# Fitting a minibinder to an ImmA/IrrE family metallo-endopeptidase

An exposed patch of β-strands poses two chemical problems for a binder. Its nonpolar side chains must be covered closely enough to exclude water, and the polar groups along its rim need new partners for any water they lose. The target here, an ImmA/IrrE family metallo-endopeptidase from Anaerovibrio, presented such a patch to a 66-residue minibinder. All structures and binding effects below are model predictions, and experiments might show otherwise.

Target sequence: MPMNNTAIRQYVQELIEKHNTCSPFQLAELCGIQLVYAPIKSLQGYYIKSSRIKIIVISTEADDAHLGYICAHELGHALLHDKINMHYLTTKSYFPAGRYEREADVFATELMLAGSMEAGCHYEDFSIYDFMRSNGIPEKVAEALSTYHTNL

Starting binder: MSKSEIREVGETMAEATVEHFKGNPIIKLDATVEESPKTGNLYVRFEITQPGLEPEIAKADLSKLQ

The predicted pose of the binder on its target:
Amino acid sequence: MPMNNTAIRQYVQELIEKHNTCSPFQLAELCGIQLVYAPIKSLQGYYIKSSRIKIIVISTEADDAHLGYICAHELGHALLHDKINMHYLTTKSYFPAGRYEREADVFATELMLAGSMEAGCHYEDFSIYDFMRSNGIPEKVAEALSTYHTNL
Amino acid sequence: MSKSEIREVGETMAEATVEHFKGNPIIKLDATVEESPKTGNLYVRFEITQPGLEPEIAKADLSKLQ
């Protein structure tokens, strides 16, 4: 079932409360997901699953400032898209490939921003775009989502 | 990316993942880069073995790197 951005934000808040952490790395581990680091130059991260094992691969070639975001993005796939039974969606429903990536980006953005707000950071003196960038959110994602976050 | 470059990415993923599980007392993981006979697309095939359980296959599709 598709999740709107408000539903994803609520899911992230509940996840943080359940596990008492905003760290995407700690959340991945607490959810039973293996973290693998690999020197991959053309890829930032990847999510791999079977019925018994979930793995997030993070590129060691990625910018250190973005590692938290990369982990959070793949965690979004692991938590939001693993629970969707694609058989519901097969014959009459078409979801553009971009929808799933957008939901993972929203998940990651909400998680990274929640961590910053928990640390006492406020963005009243900065644009929401600049606040996103300072929290490791990539330029293209911050451009796409900054207008959505006008309700913060 | 050329197919040979995509294969190199897959082999790096495979090697790192195998190394991560090296010495794991419960999980044995093997991985190979393979090509779909139907599409020609590359993927990493992971074979996961645990005591008392049937082997399980997971695949990481590399086609989006094209």

At the outset, the binder's first helix lay across target residues including Val36, Ala38, Ile40 and Ile55. Its second and third strands and nearby loops met the target from Tyr46 to Ile53. Each step made one swap in the parent, meaning the best binder so far.

## Step 1: Phenylalanine 21 to alanine

Versus the parent, phenylalanine 21 to alanine was predicted to bind far worse. Phe21, on the binder's first helix, had rested against target Gln34 and Ile55. The variant could not be placed reliably on the target, so its contacts were unknown. A methyl group probably could not cover the surface that the ring had buried, and Phe21 stayed.

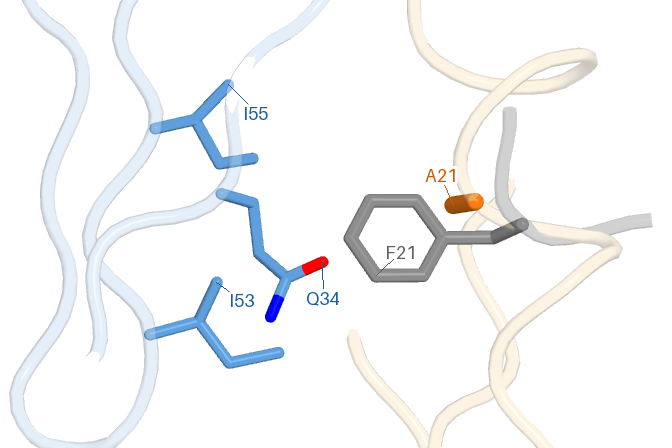
Phenylalanine 21 (gray) to alanine (orange), with the variant laid onto the parent's pose and target Gln34, Ile53 and Ile55 in blue. Each close-up shows one of several predicted models, with close polar atoms joined by dashes; the text goes by what most predictions agree on, which may be fewer bonds.

## Step 2: Lysine 59 to glutamate

Lysine 59 to glutamate was a predicted gain for binding. Neither residue, on the binder's third strand, kept up a contact with the target, so contacts did not explain the result. Reversing the charge may have improved longer-range electrostatics. Glu59 was carried forward.

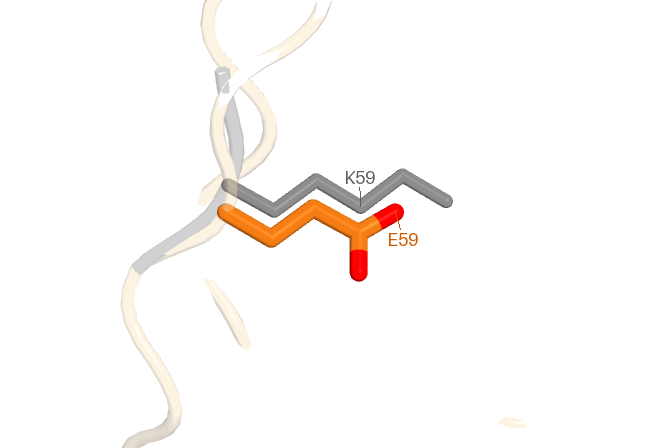
Lysine 59 to glutamate, with no target residue near enough to draw.

## Step 3: Threonine 17 to leucine

With threonine 17 to leucine included, the binder was expected to outbind the parent. Thr17, on the first helix, had only grazed target Val36. Leucine settled against both Val36 and Ile55 of the target, and elsewhere binder Ala60 picked up contact with target Ile48. A longer side chain with no hydroxyl probably suited this nonpolar surface better. Leu17 joined the parent.

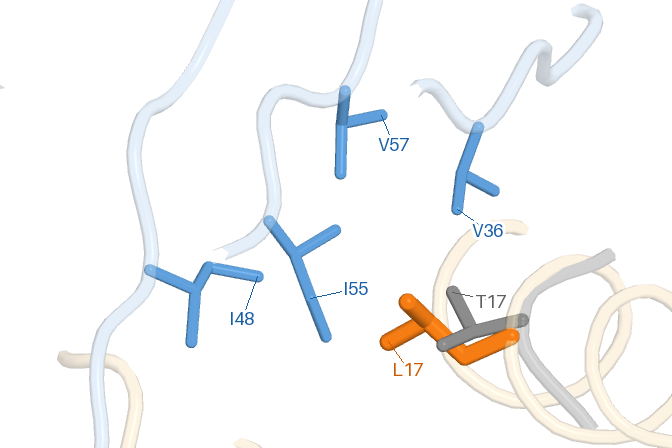
Threonine 17 to leucine, beside target Val36, Ile48, Ile55 and Val57.

## Step 4: Alanine 58 to glutamine

Compared with the parent, alanine 58 to glutamine was computed to bind worse. Both side chains lay against target Ser50 from the binder's third strand, so the contacts gave no clear cause. The larger amide gained no hydrogen bond to the target and may simply have been harder to accommodate. Ala58 was kept.

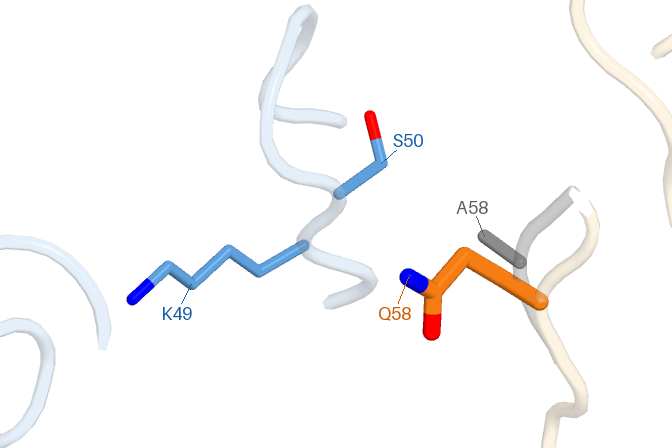
Alanine 58 to glutamine, near target Lys49 and Ser50.

## Step 5: Leucine 53 to isoleucine

Leucine 53 to isoleucine was binding-neutral in the prediction. Either isomer in this binder loop leaned on target Arg52, suggesting that the contact was insensitive to where the side chain branched. The parent retained leucine.

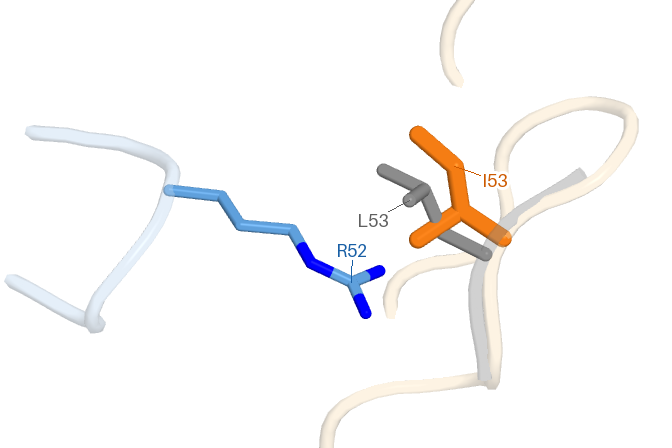
Leucine 53 to isoleucine, next to target Arg52.

## Step 6: Glutamate 54 to leucine

Carrying glutamate 54 to leucine, the binder was predicted to track the parent closely. This loop position made a backbone hydrogen bond to target Arg52 before and after. Leucine offers the same main-chain groups as glutamate, which probably explained why losing the charge mattered so little. The swap was not adopted.

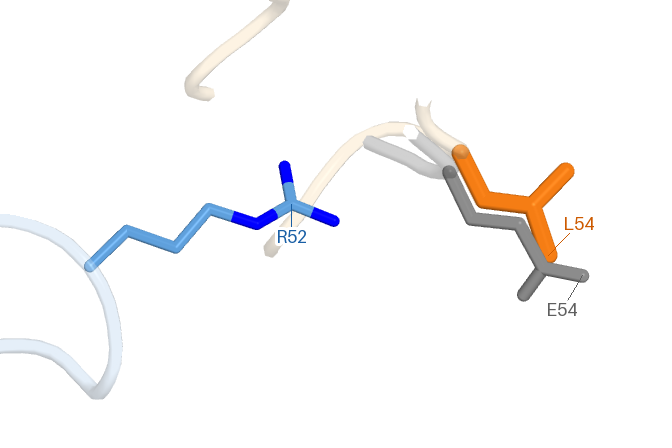
Glutamate 54 to leucine, with target Arg52.

## Step 7: Glutamate 59 to valine

Against the parent, glutamate 59 to valine was modelled as binding worse. Binder Glu59 had only brushed target Leu89, whereas valine lay against target His87 and made a backbone hydrogen bond to it. The added contacts did not account for the loss. Together with step 2, the result suggested a preference for negative charge here, and Glu59 remained.

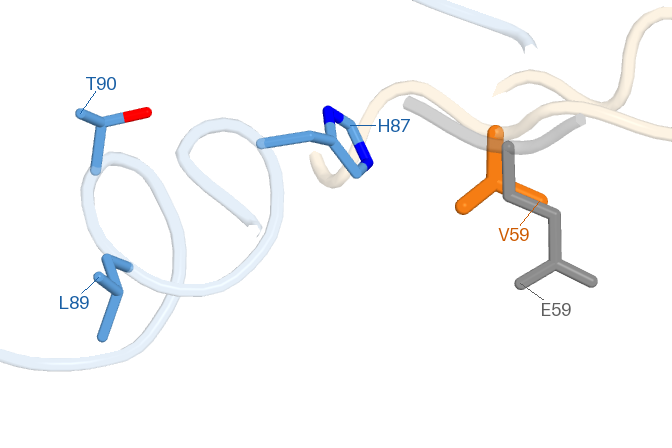
Glutamate 59 to valine, near target His87, Leu89 and Thr90.

## Step 8: Glutamine 50 to asparagine

Glutamine 50 to asparagine was computed to be neutral for binding. In this comparison, the binder's loop glutamine made only glancing contact with target Arg52. The shorter amide hydrogen-bonded to that arginine, and binder Ile48 gained a backbone hydrogen bond to it. Such bonds may do little more than replace bonds to water. Gln50 stayed.

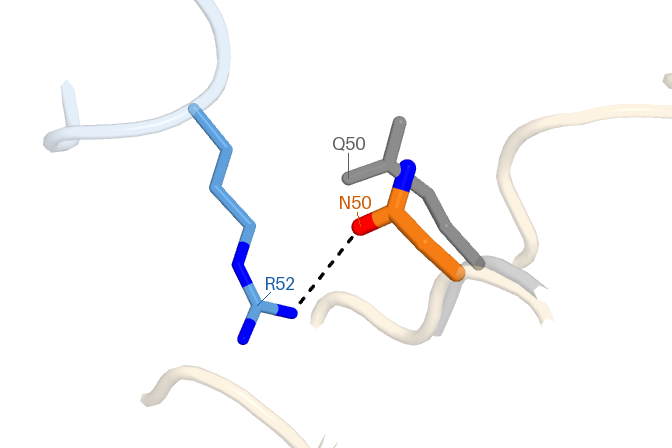
Glutamine 50 to asparagine, beside target Arg52.

## Step 9: Phenylalanine 46 to methionine

With phenylalanine 46 to methionine in place, the binder was predicted to outbind the parent. Both residues reached from the second strand to target Ile48, so a change of partner was not the explanation. Flexible methionine may have fitted around the branched isoleucine more comfortably than a rigid ring. Met46 was carried forward with Leu17 and Glu59.

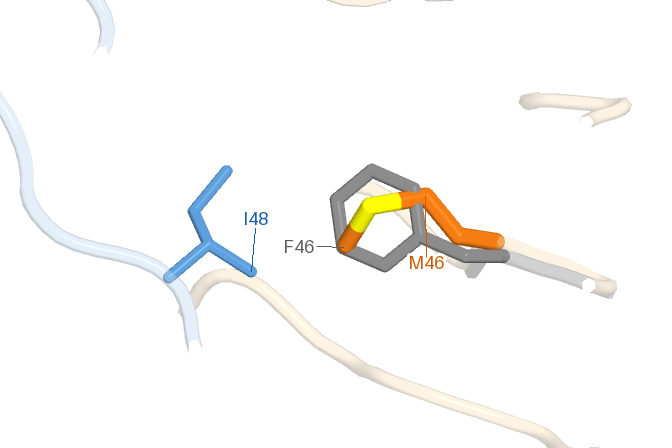
Phenylalanine 46 to methionine, with target Ile48.

## Step 10: Glutamate 54 to leucine

Versus the parent, which now held Met46, glutamate 54 to leucine was predicted to bind about equally well. As in step 6, the backbone hydrogen bond to target Arg52 survived. The swap on the second strand had apparently left this loop just as tolerant, and Glu54 was again retained.

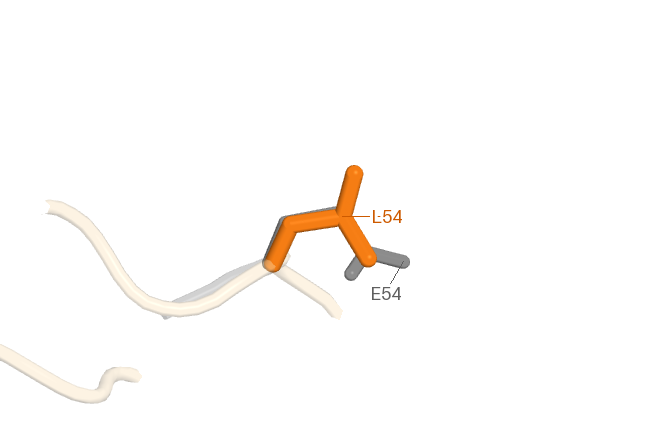
Glutamate 54 to leucine, with no target residue within drawing range.

## Step 11: Glutamate 54 to aspartate

Glutamate 54 to aspartate was modelled as binding-neutral. This swap kept the charge and shortened the side chain, while the backbone bond to target Arg52 persisted. The leucine and aspartate results together implied that the main chain did the work here. The parent was unchanged.

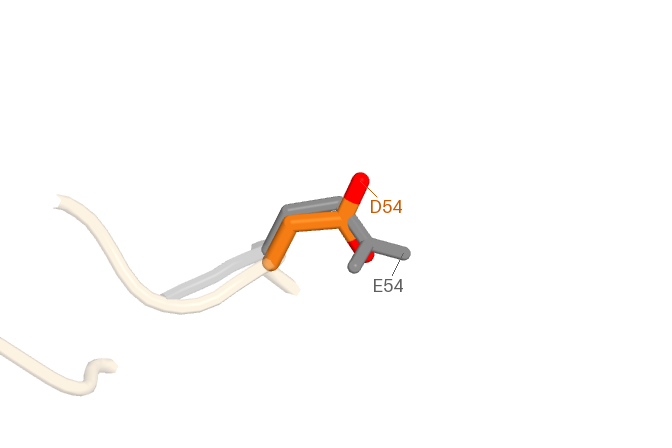
Glutamate 54 to aspartate, with no target residue close enough to show.

## Step 12: Valine 9 to isoleucine

With valine 9 to isoleucine included, the binder was expected to stay level with the parent. Both side chains met target Ile40 from the first helix. The extra carbon found no new partner, so valine probably covered this spot well enough, and it was kept.

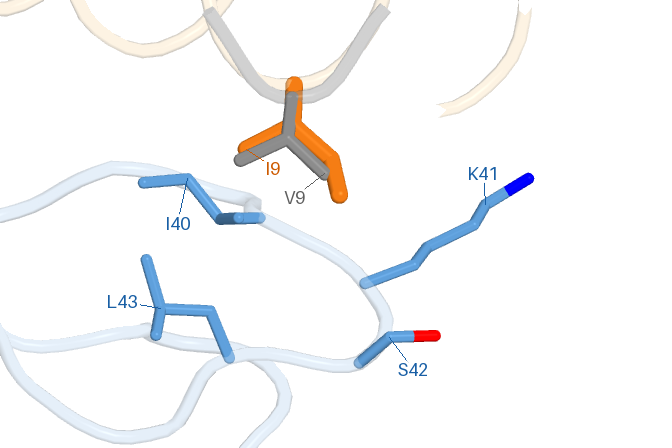
Valine 9 to isoleucine, near target Ile40, Lys41, Ser42 and Leu43.

## Step 13: Glutamate 56 to proline

Relative to the parent, glutamate 56 to proline was predicted to bind far worse. From the third strand, Glu56 had hydrogen-bonded to target Ser50 and Ser51 and to the backbone of target Ser51 and Arg52. It had also nestled against that Ser50 and Arg52, forming a salt bridge with the arginine. Proline held no lasting contact with the target.

Proline lacks both a carboxylate and a backbone NH, so the loss could have reflected the missing polar network, a distorted strand, or both. Glu56 stayed.

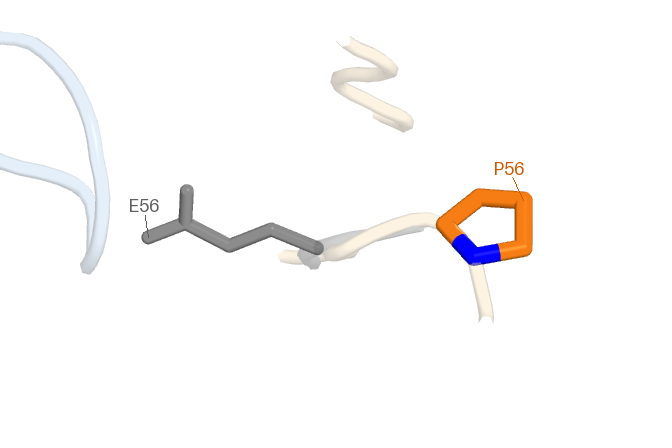
Glutamate 56 to proline, with the parent laid onto the variant's pose and no target residue near enough to draw.

## Step 14: Glutamine 50 to glutamate

Glutamine 50 to glutamate was neutral for predicted binding. The binder's Gln50 hydrogen-bonded to target Arg52 in this parent, and glutamate formed a salt bridge instead. Binder Ile48 gained a backbone hydrogen bond to the same arginine, while binder Ala58 lost contact with target Ser50. These changes may have offset one another. The swap was set aside.

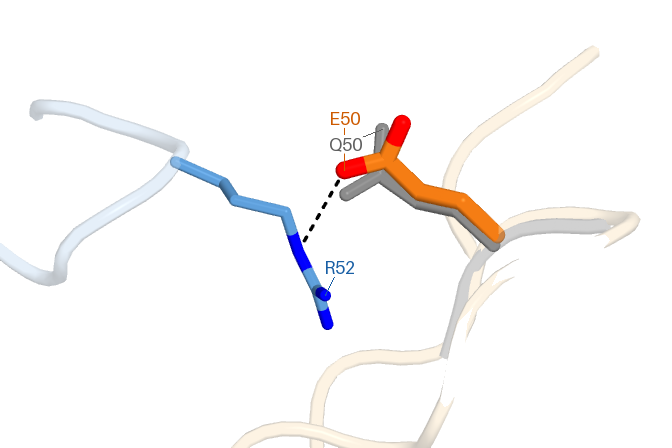
Glutamine 50 to glutamate, next to target Arg52.

## Step 15: Leucine 17 to tyrosine

Bearing leucine 17 to tyrosine, the binder was expected to underperform the parent by a wide margin. Tyrosine still met target Val36 and Ile55 and also reached target Val57, but binder Ala58 lost its contact with target Ser50. The bulky ring may have shifted the binder or put a hydroxyl in nonpolar surroundings. With step 3, this pointed to a space suited to a medium-sized hydrocarbon. Leu17 was retained.

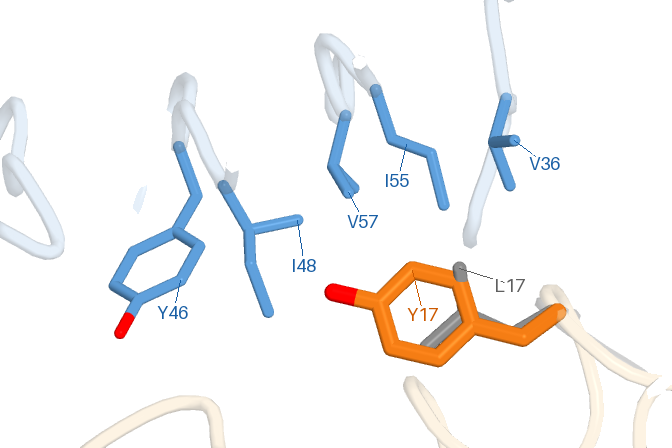
Leucine 17 to tyrosine, among target Val36, Tyr46, Ile48, Ile55 and Val57.

## Step 16: Serine 36 to asparagine

Versus the parent, serine 36 to asparagine was computed to bind about equally well. Neither residue, on the binder's first strand, had a persistent target contact, so exchanging small polar groups presumably left the interface alone. Ser36 stayed.

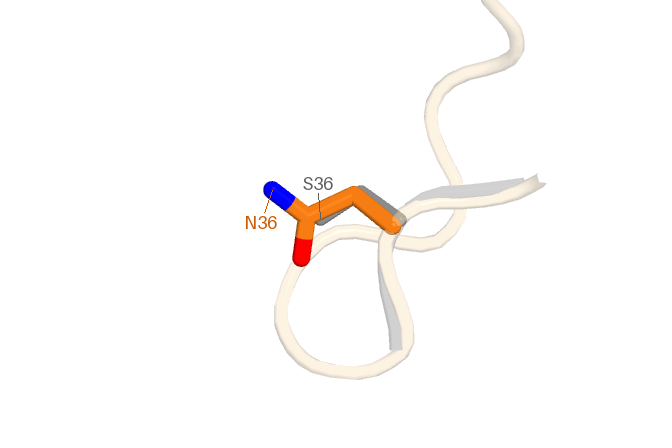
Serine 36 to asparagine, with no target residue close enough to appear.

## The design with Leu17, Met46 and Glu59

The best design overall emerged from step 9 and combined threonine 17 to leucine, phenylalanine 46 to methionine and lysine 59 to glutamate. It was predicted to bind far better than the starting binder, and its interface was modelled with confidence.

Final binder: MSKSEIREVGETMAEALVEHFKGNPIIKLDATVEESPKTGNLYVRMEITQPGLEPEIAEADLSKLQ

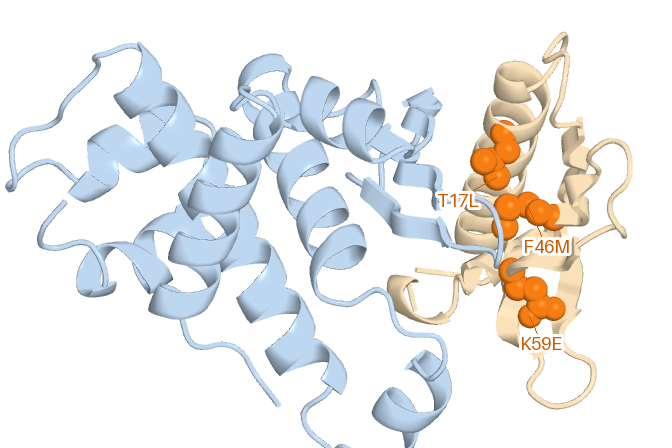
The whole final complex, with the target pale blue, the binder pale orange and the side chains changed from the start as orange spheres.

## What this target wants from a binder

The predictions favored well-fitted nonpolar side chains over the target's strands: the binder's aromatic Phe21 against target Gln34 and Ile55, its medium-sized Leu17 against target Val36 and Ile55, and its flexible Met46 against target Ile48. Binder Thr12, Met13, Ala16 and His20 extended the modelled interface along the helix, although none was varied.

At the polar rim, they favored keeping binder Glu56, whose carboxylate engaged the target loop from Ser50 to Arg52. They also preferred glutamate to lysine or valine at binder position 59, despite its scant contact. Binder positions 9, 36, 50, 53 and 54 tolerated the swaps tried without benefiting.

The changes to avoid in the binder, by these predictions, were trimming position 21 to alanine, enlarging 17 to tyrosine or 58 to glutamine, placing proline at 56 and giving up the acid at 59. Added contacts alone were a poor guide to predicted binding, which appeared to depend more on matching size, shape and charge to each position.